Editing an antibody Fv against a DUF190 protein

The target is a DUF190 domain-containing protein from Chromatiaceae, and the sequence used may be a single domain of it. The binding site spans two helices, parts of the neighbouring strands and loops, and the C-terminal tail. All structures and effects on binding described here are computational predictions, not measurements.

Target sequence: MSDLDTGPAAETDHAQTDRERGSENRLVWATMVRVYLTESDRGLKSLLKCLHDELGVLGATVTRGVAGFGASGVVHSAGLMDLATDLPLVLEFFDRPDRARIAIDRIKAFVEPSHIVSWSVSVECDDPARASH

Starting Fv: VH: EVQLVESGGGLVQPGGSLRLSCAASGFTISSYVMHWVRQAPGKGLEWVASIDLEDGSTSYADSVKGRFTISADTSKNTAYLQMNSLRAEDTAVYYCARYDYEKVGLFFAYWGQGTLVTVSS VL: DIQMTQSPSSLSASVGDRVTITCRASQSIRDLLAWYQQKPGKAPKLLIYSATSLQSGVPSRFSGSRSGTDFTLTISSLQPEDFATYYCQQDNGGLAISYTFGQGTKVEIK

This is the structural model for those sequences.
Amino acid sequence: MSDLDTGPAAETDHAQTDRERGSENRLVWATMVRVYLTESDRGLKSLLKCLHDELGVLGATVTRGVAGFGASGVVHSAGLMDLATDLPLVLEFFDRPDRARIAIDRIKAFVEPSHIVSWSVSVECDDPARASH
Amino acid sequence: EVQLVESGGGLVQPGGSLRLSCAASGFTISSYVMHWVRQAPGKGLEWVASIDLEDGSTSYADSVKGRFTISADTSKNTAYLQMNSLRAEDTAVYYCARYDYEKVGLFFAYWGQGTLVTVSS
Amino acid sequence: DIQMTQSPSSLSASVGDRVTITCRASQSIRDLLAWYQQKPGKAPKLLIYSATSLQSGVPSRFSGSRSGTDFTLTISSLQPEDFATYYCQQDNGGLAISYTFGQGTKVEIK
């Protein structure tokens, strides 16, 4: 059981602990960002390069959907013919709020703003000052 | 033109308190993260504190946690560092700093001139 | 805790010399490193960000490079205005804002 900044730490440092998880772990706020794309969007490589090289986002994941639709109403799907044209893609990452805000600003150069969704999340973190992606 | 001007430094006895100001011009601080960095005489740079004015969250170096409080008044376009329970090792020039959101990563592109804090009996 | 080891602590050089300054991170920080120049009585000036990118207005004789956890600032041909103290700085890369500076390297005229 480790030392955590619990209620007692707000007043005095006799609070250890207990339990709970109390420990060295903490919940920190971060911003989760999702960007909705399709395979026909040609900016994904440039976008990942921007996130990695310019902004230093420590991790990002691209997930391919098996079906989806957007405002056009056109359904994108991998059919029985196995011709996967223009399937949905989701780029997702989370980071500290300031990096995420700047990232969203830069992402707007690649996609329509309505395709960018973000929300606050709690992240389990041993040391908030260290990378934990 | 982005400018940051620190003020409020001076001589204070150990255990005393002092409030530093960072007056900003050329931009509105309300959407920015503001930072304090200090440098003891003849020594290197040390990051002290940051405030994200978009959501109000703050971060502190371990050396100042519980003693220093970073804040801002957006109506005055000014960030503050309230320093309590001052110690001799807090003697330093205190700079405020800001990112350049257009070009650089999250590093300090803009700096003020600094204000000297001396903690001595 | 991520530590930055900057070396050398000082060096003497002549105008025209090639100067190399190194920072080593105690663990991977990817490209989350910047270099600053500071002259006596002045605030630091950002030279390099994201390990290798040159800040606007900085002469091209300055360059940054990375090999693993070793980061290097190079001045290809030292000029009289380059005599200063140089600092590396890392963004610790966590979910809370935190930065660490190297100890500094003073570049002096020989």

Binder residues carry the prefix H: for the heavy chain or L: for the light chain, and target residues have no prefix. Numbering is sequential along each chain. Each mutant is compared with the parent sequence, the best design up to that point.

The first mutant is L:G94->E, in CDR-L3, where the glycine lies lightly against D95, R96, R99 and the tail from P128 to A131. It is much less likely to bind, by the model, and yields no reliable pose. Despite the nearby arginines, there may be no room for glutamate, or the loop may need a backbone shape that glycine allows.

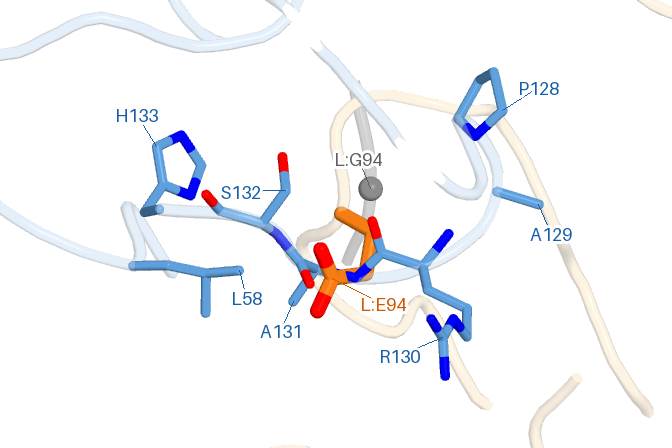
L:G94->E laid onto the parent's pose near L58 and P128 to H133, with the old side chain gray, the new one orange and target residues blue. Only one of the repeated predictions is pictured each time, with dashes for its possible hydrogen bonds; the description keeps to bonds found in a majority of the models.

In L:R30->Y + L:N92->T, the original CDR-L1 arginine hydrogen-bonds to the backbone of V57, and the CDR-L3 asparagine grazes A129, R130 and A131. This mutant is expected to be a far weaker binder, and the model cannot place it with confidence. Losing arginine's long reach to the backbone is one possible cause, but the two edits cannot be separated.

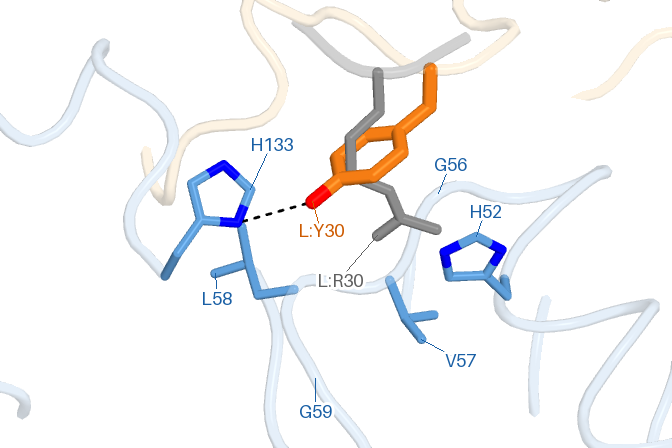
L:R30->Y beside H52, G56, V57 and L58.

H:E54->N replaces a CDR-H2 glutamate that rests against R101. Predicted binding is essentially unchanged. Asparagine lies against R101 in turn, suggesting that this contact needs no negative charge in the starting design. The parent sequence is kept.

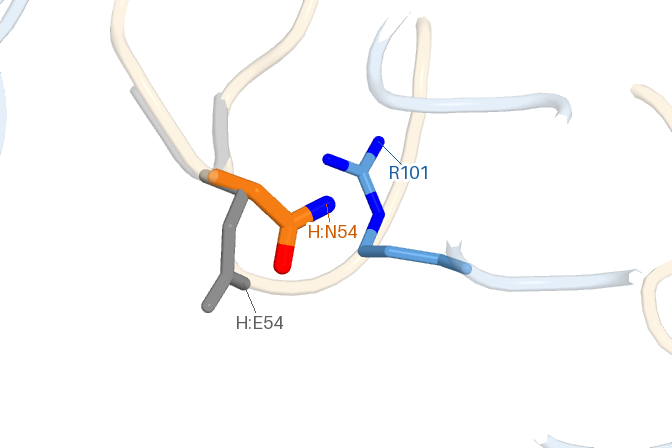
H:E54->N next to R101, with the old binder laid onto the new pose.

Nearby, H:D52->W removes an aspartate that forms a salt bridge with R101. The model finds binding far less likely and settles on no dependable pose. Tryptophan cannot supply the charge pairing, and its large ring may also crowd the helix.

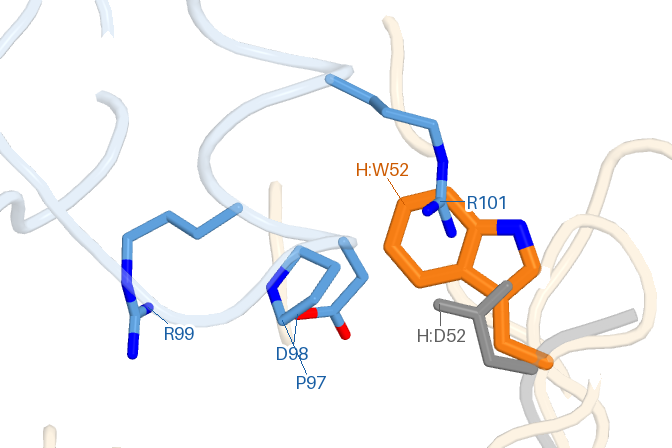
H:D52->W laid onto the parent's pose near P97, D98, R99 and R101.

H:L106->N + L:A96->V alters both CDR3 loops. The leucine sits against D98, R99 and I102, while the alanine touches P128 and shares a backbone hydrogen bond with it. A much weaker binder is expected, with no trustworthy pose. Asparagine may be too polar for the leucine's place on the helix, or branched valine may disturb the close approach to P128.

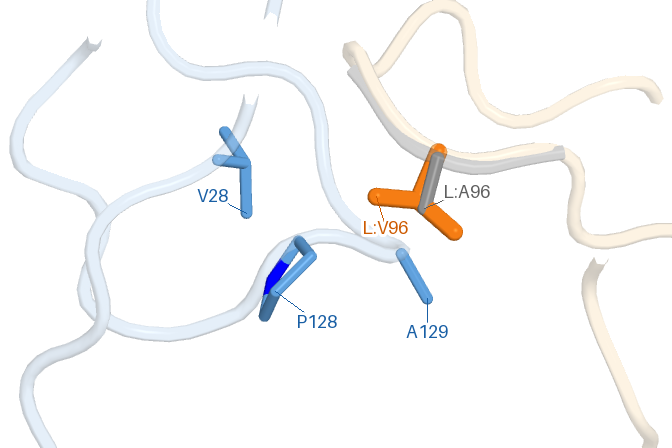
L:A96->V laid onto the parent's pose near V28, P128 and A129.

H:L106->V + L:G93->S changes the same leucine, along with a glycine in loose contact with L58, R99 and A129 to A131. By the model, this mutant is much less likely to bind, and its position on the target is uncertain. Valine is nonpolar but shorter than leucine, so reach may matter, although the serine could also be responsible.

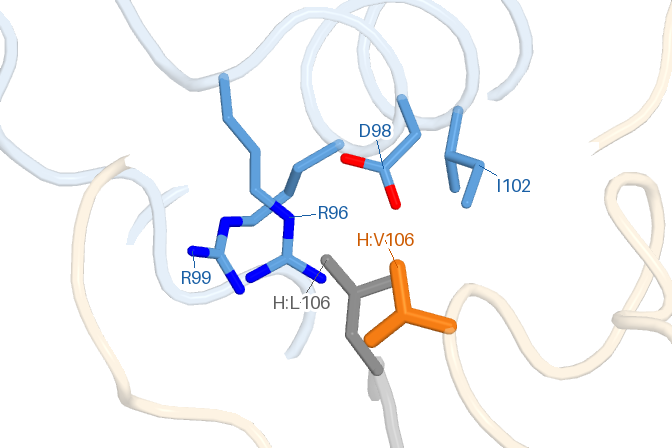
H:L106->V facing R96, D98, R99 and I102.

H:Y101->K + L:G93->R pairs another edit of that glycine with one of a CDR-H3 tyrosine, which leans on I102 and makes a backbone hydrogen bond to R106. The predicted chance of binding falls sharply, and no convincing pose emerges. Both edits bring positive charge to an arginine-rich surface, which makes repulsion a plausible explanation.

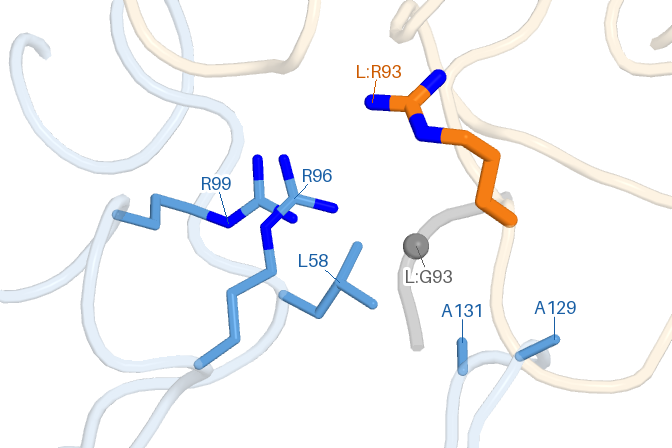
L:G93->R laid onto the parent's pose near L58, R96, R99, A129 and A131.

H:D55->S changes a CDR-H2 aspartate that only brushes P97. The mutant is expected to be a stronger binder and becomes the parent sequence. Serine settles against P97, and H:E54 gains a salt bridge with R101. In the light chain, L:R30 adds a hydrogen bond to the backbone of H52, and L:D31 closes up against D53. A small neutral residue probably suits the nonpolar proline ring better than a carboxylate does, letting the Fv seat more snugly.

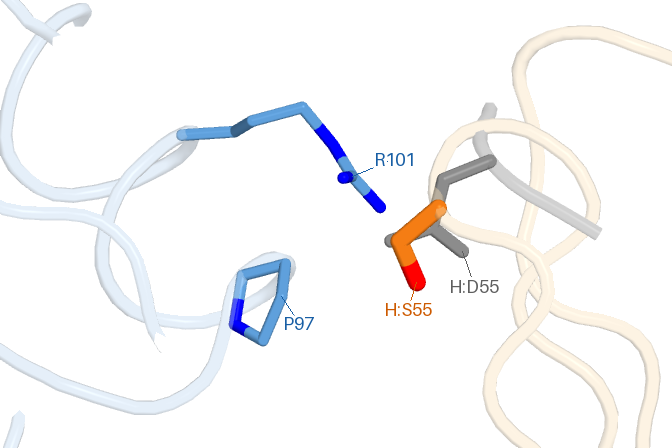
H:D55->S beside P97 and R101.

L:D31->S replaces a CDR-L1 aspartate that lies against D53 and shares a backbone hydrogen bond with it, despite their like charges. The mutant is about as likely to bind as its parent, by the model, and is not carried forward. Serine scarcely reaches D53, while L:R30 trades its contacts with H52 for a hydrogen bond to the backbone of G56. Any relief from repulsion may be offset by the lost contact.

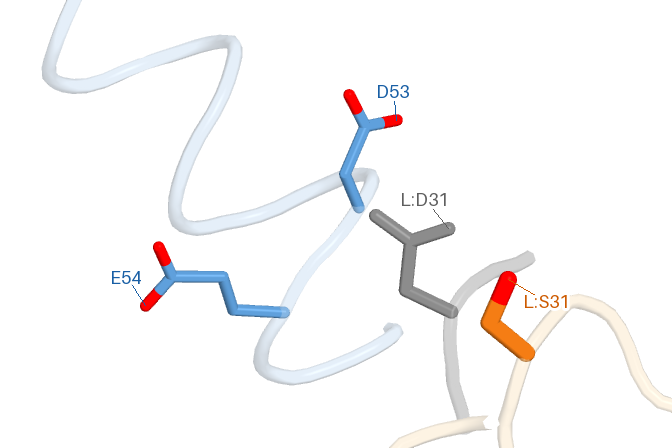
L:D31->S near D53 and E54.

H:D52->Y returns to the aspartate that pairs with R101. Here a weaker binder is expected. Tyrosine lies against P97 and D98, but the salt bridge is gone, H:Y99 loses its packing on D98, and CDR-L3 loses contacts with P128 and A129. Together with the tryptophan result, this suggests that aromatic bulk is a poor substitute for a compact acid here.

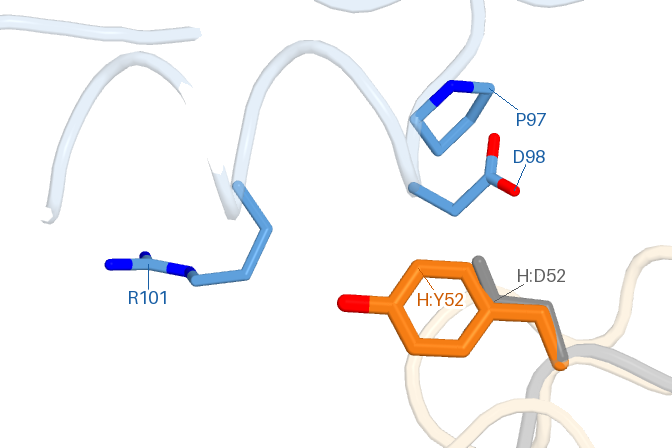
H:D52->Y near P97, D98 and R101, with the old binder laid onto the new pose.

In H:Y101->K + L:S98->W, the tyrosine being replaced now hydrogen-bonds to R101 and touches I102, and the serine rests on A129. Binding becomes less likely, by the model. The pose shifts, with lysine only skimming I102 and D105, and tryptophan only skimming R96, A129 and R130. H:D62 gains a salt bridge with R130, but L:L95 loses its backbone hydrogen bond to P128 and L:R30 its bond to H52. Neither new side chain seems to find a close fit, and either could have moved the Fv.

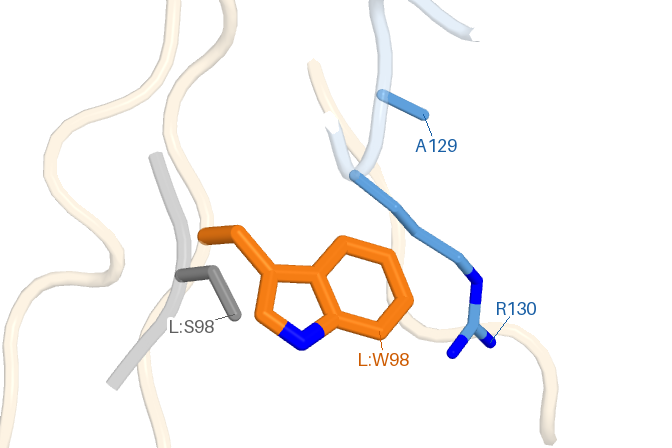
L:S98->W beside A129 and R130.

H:V33->I + H:G105->P edits two residues at the edge of contact, a CDR-H1 valine near D98 and R101 and a CDR-H3 glycine near I102 and R106. The result is expected to be a much weaker binder. Isoleucine meets D98 and proline meets L55, while H:S55, L:D31 and L:S98 lose their packing on P97, D53 and A129. Proline may distort CDR-H3, or the added bulk may tilt the Fv, though the contacts alone do not explain so large a drop.

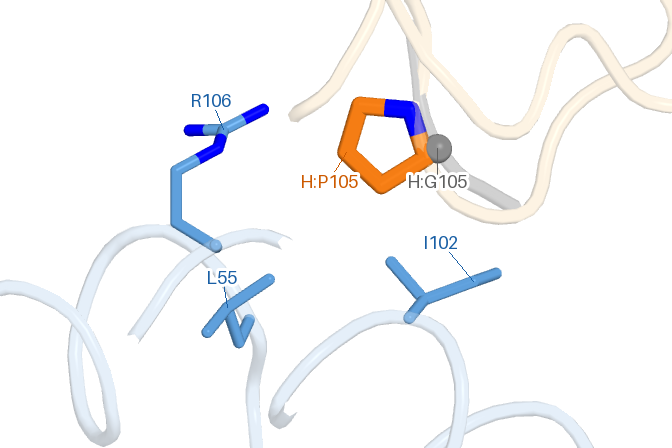
H:G105->P near L55, I102 and R106.

L:N92->Y enlarges a residue that makes only glancing contact with A129 and A131. The model rates this mutant less likely to bind. Tyrosine reaches H133, but L:D91 loses its salt bridge with R99, and both L:L95 and L:A96 lose their backbone hydrogen bonds to P128. The ring appears to gain a peripheral contact at the cost of the alignment between CDR-L3 and the tail.

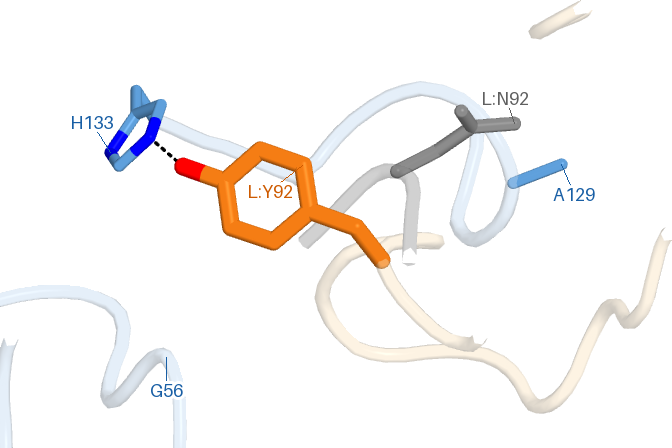
L:N92->Y near G56, A129 and H133.

In L:R30->W + L:G93->T, the outgoing arginine touches H52 and hydrogen-bonds to the backbones of H52 and V57, and the glycine lies loosely by L58, R99 and A131. This mutant is expected to be a weaker binder. Tryptophan rests on H52 and G56 without those hydrogen bonds, and threonine makes only faint contacts. L:N92 gains backbone hydrogen bonds to R96 and R99, but packing on D53 and A129 is lost. As with tyrosine earlier, a ring may be unable to replace arginine's hydrogen bonding, although neither was tested alone.

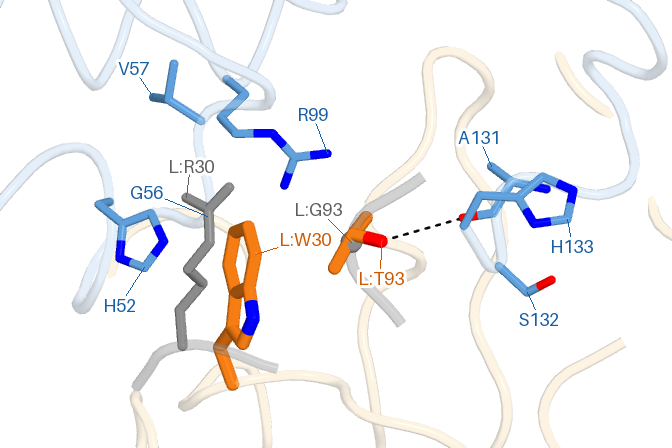
L:R30->W + L:G93->T near H52, G56, V57, R99 and A131 to H133.

L:D31->N + L:G93->M combines edits of the aspartate pressed against D53 and the glycine near L58, R99 and A131. By the model, the mutant is more likely to bind, and both edits are carried forward. Asparagine hydrogen-bonds to the backbone of D53 without a like charge, and methionine packs against L58. Its flexible nonpolar chain plausibly suits that leucine better than serine, threonine or arginine, each of which appeared only alongside another edit. The gain cannot be assigned to either edit alone.

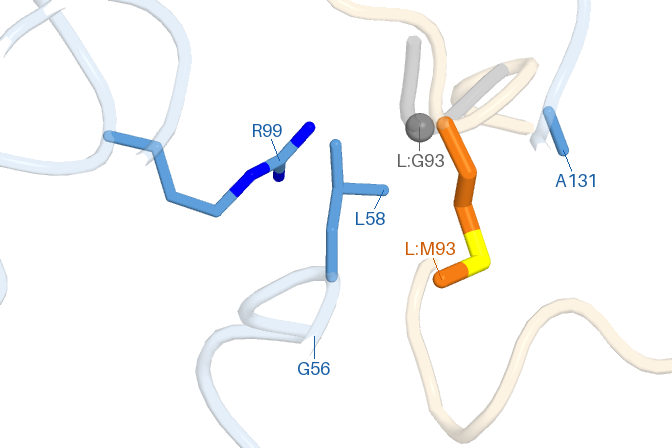
L:G93->M beside G56, L58, R99 and A131.

The best design overall is therefore H:D55->S + L:D31->N + L:G93->M. It is expected to be a much stronger binder than the starting Fv, and its interface is predicted with moderate confidence.

Final Fv: VH: EVQLVESGGGLVQPGGSLRLSCAASGFTISSYVMHWVRQAPGKGLEWVASIDLESGSTSYADSVKGRFTISADTSKNTAYLQMNSLRAEDTAVYYCARYDYEKVGLFFAYWGQGTLVTVSS VL: DIQMTQSPSSLSASVGDRVTITCRASQSIRNLLAWYQQKPGKAPKLLIYSATSLQSGVPSRFSGSRSGTDFTLTISSLQPEDFATYYCQQDNMGLAISYTFGQGTKVEIK

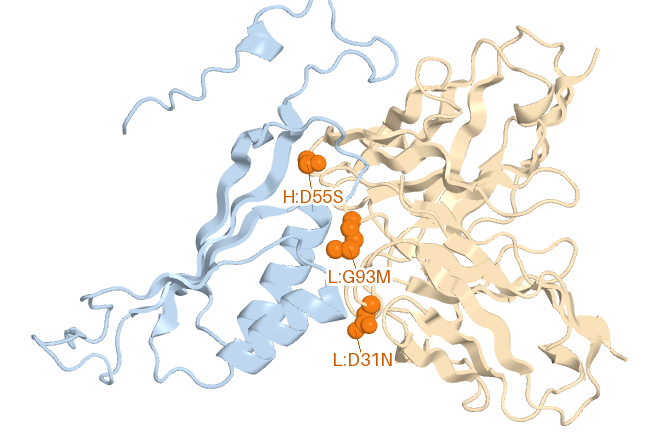
The final complex, with the target pale blue, the binder pale orange and the side chains that differ from the start as orange spheres.

The predictions favor a binder that meets this target's arginines with acids and polar groups: H:D52 pairs with R101, supported by the more replaceable H:E54, while L:D91 pairs with R96 and R99. Tyrosines at H:99 and L:99 hydrogen-bond to D98 and R96. Nonpolar side chains carry the packing, with H:L106 against D98, R99 and I102, L:M93 against L58, and L:L95 among L58, F94, V123 and C125. A small neutral residue at H:55 suits P97. The backbone from H52 to L58 is well served by hydrogen-bond donors, arginine at L:30 and asparagine at L:31.

The model also favors keeping the CDR-L3 backbone paired with the tail at P128 and A131, with glycine retained at L:94. It disfavors large aromatics at H:52 and L:92. On the less certain evidence of paired edits, it also argues against aromatics at L:30 and L:98, shorter or polar residues at H:106, proline at H:105, and added positive charge at H:101 or L:93.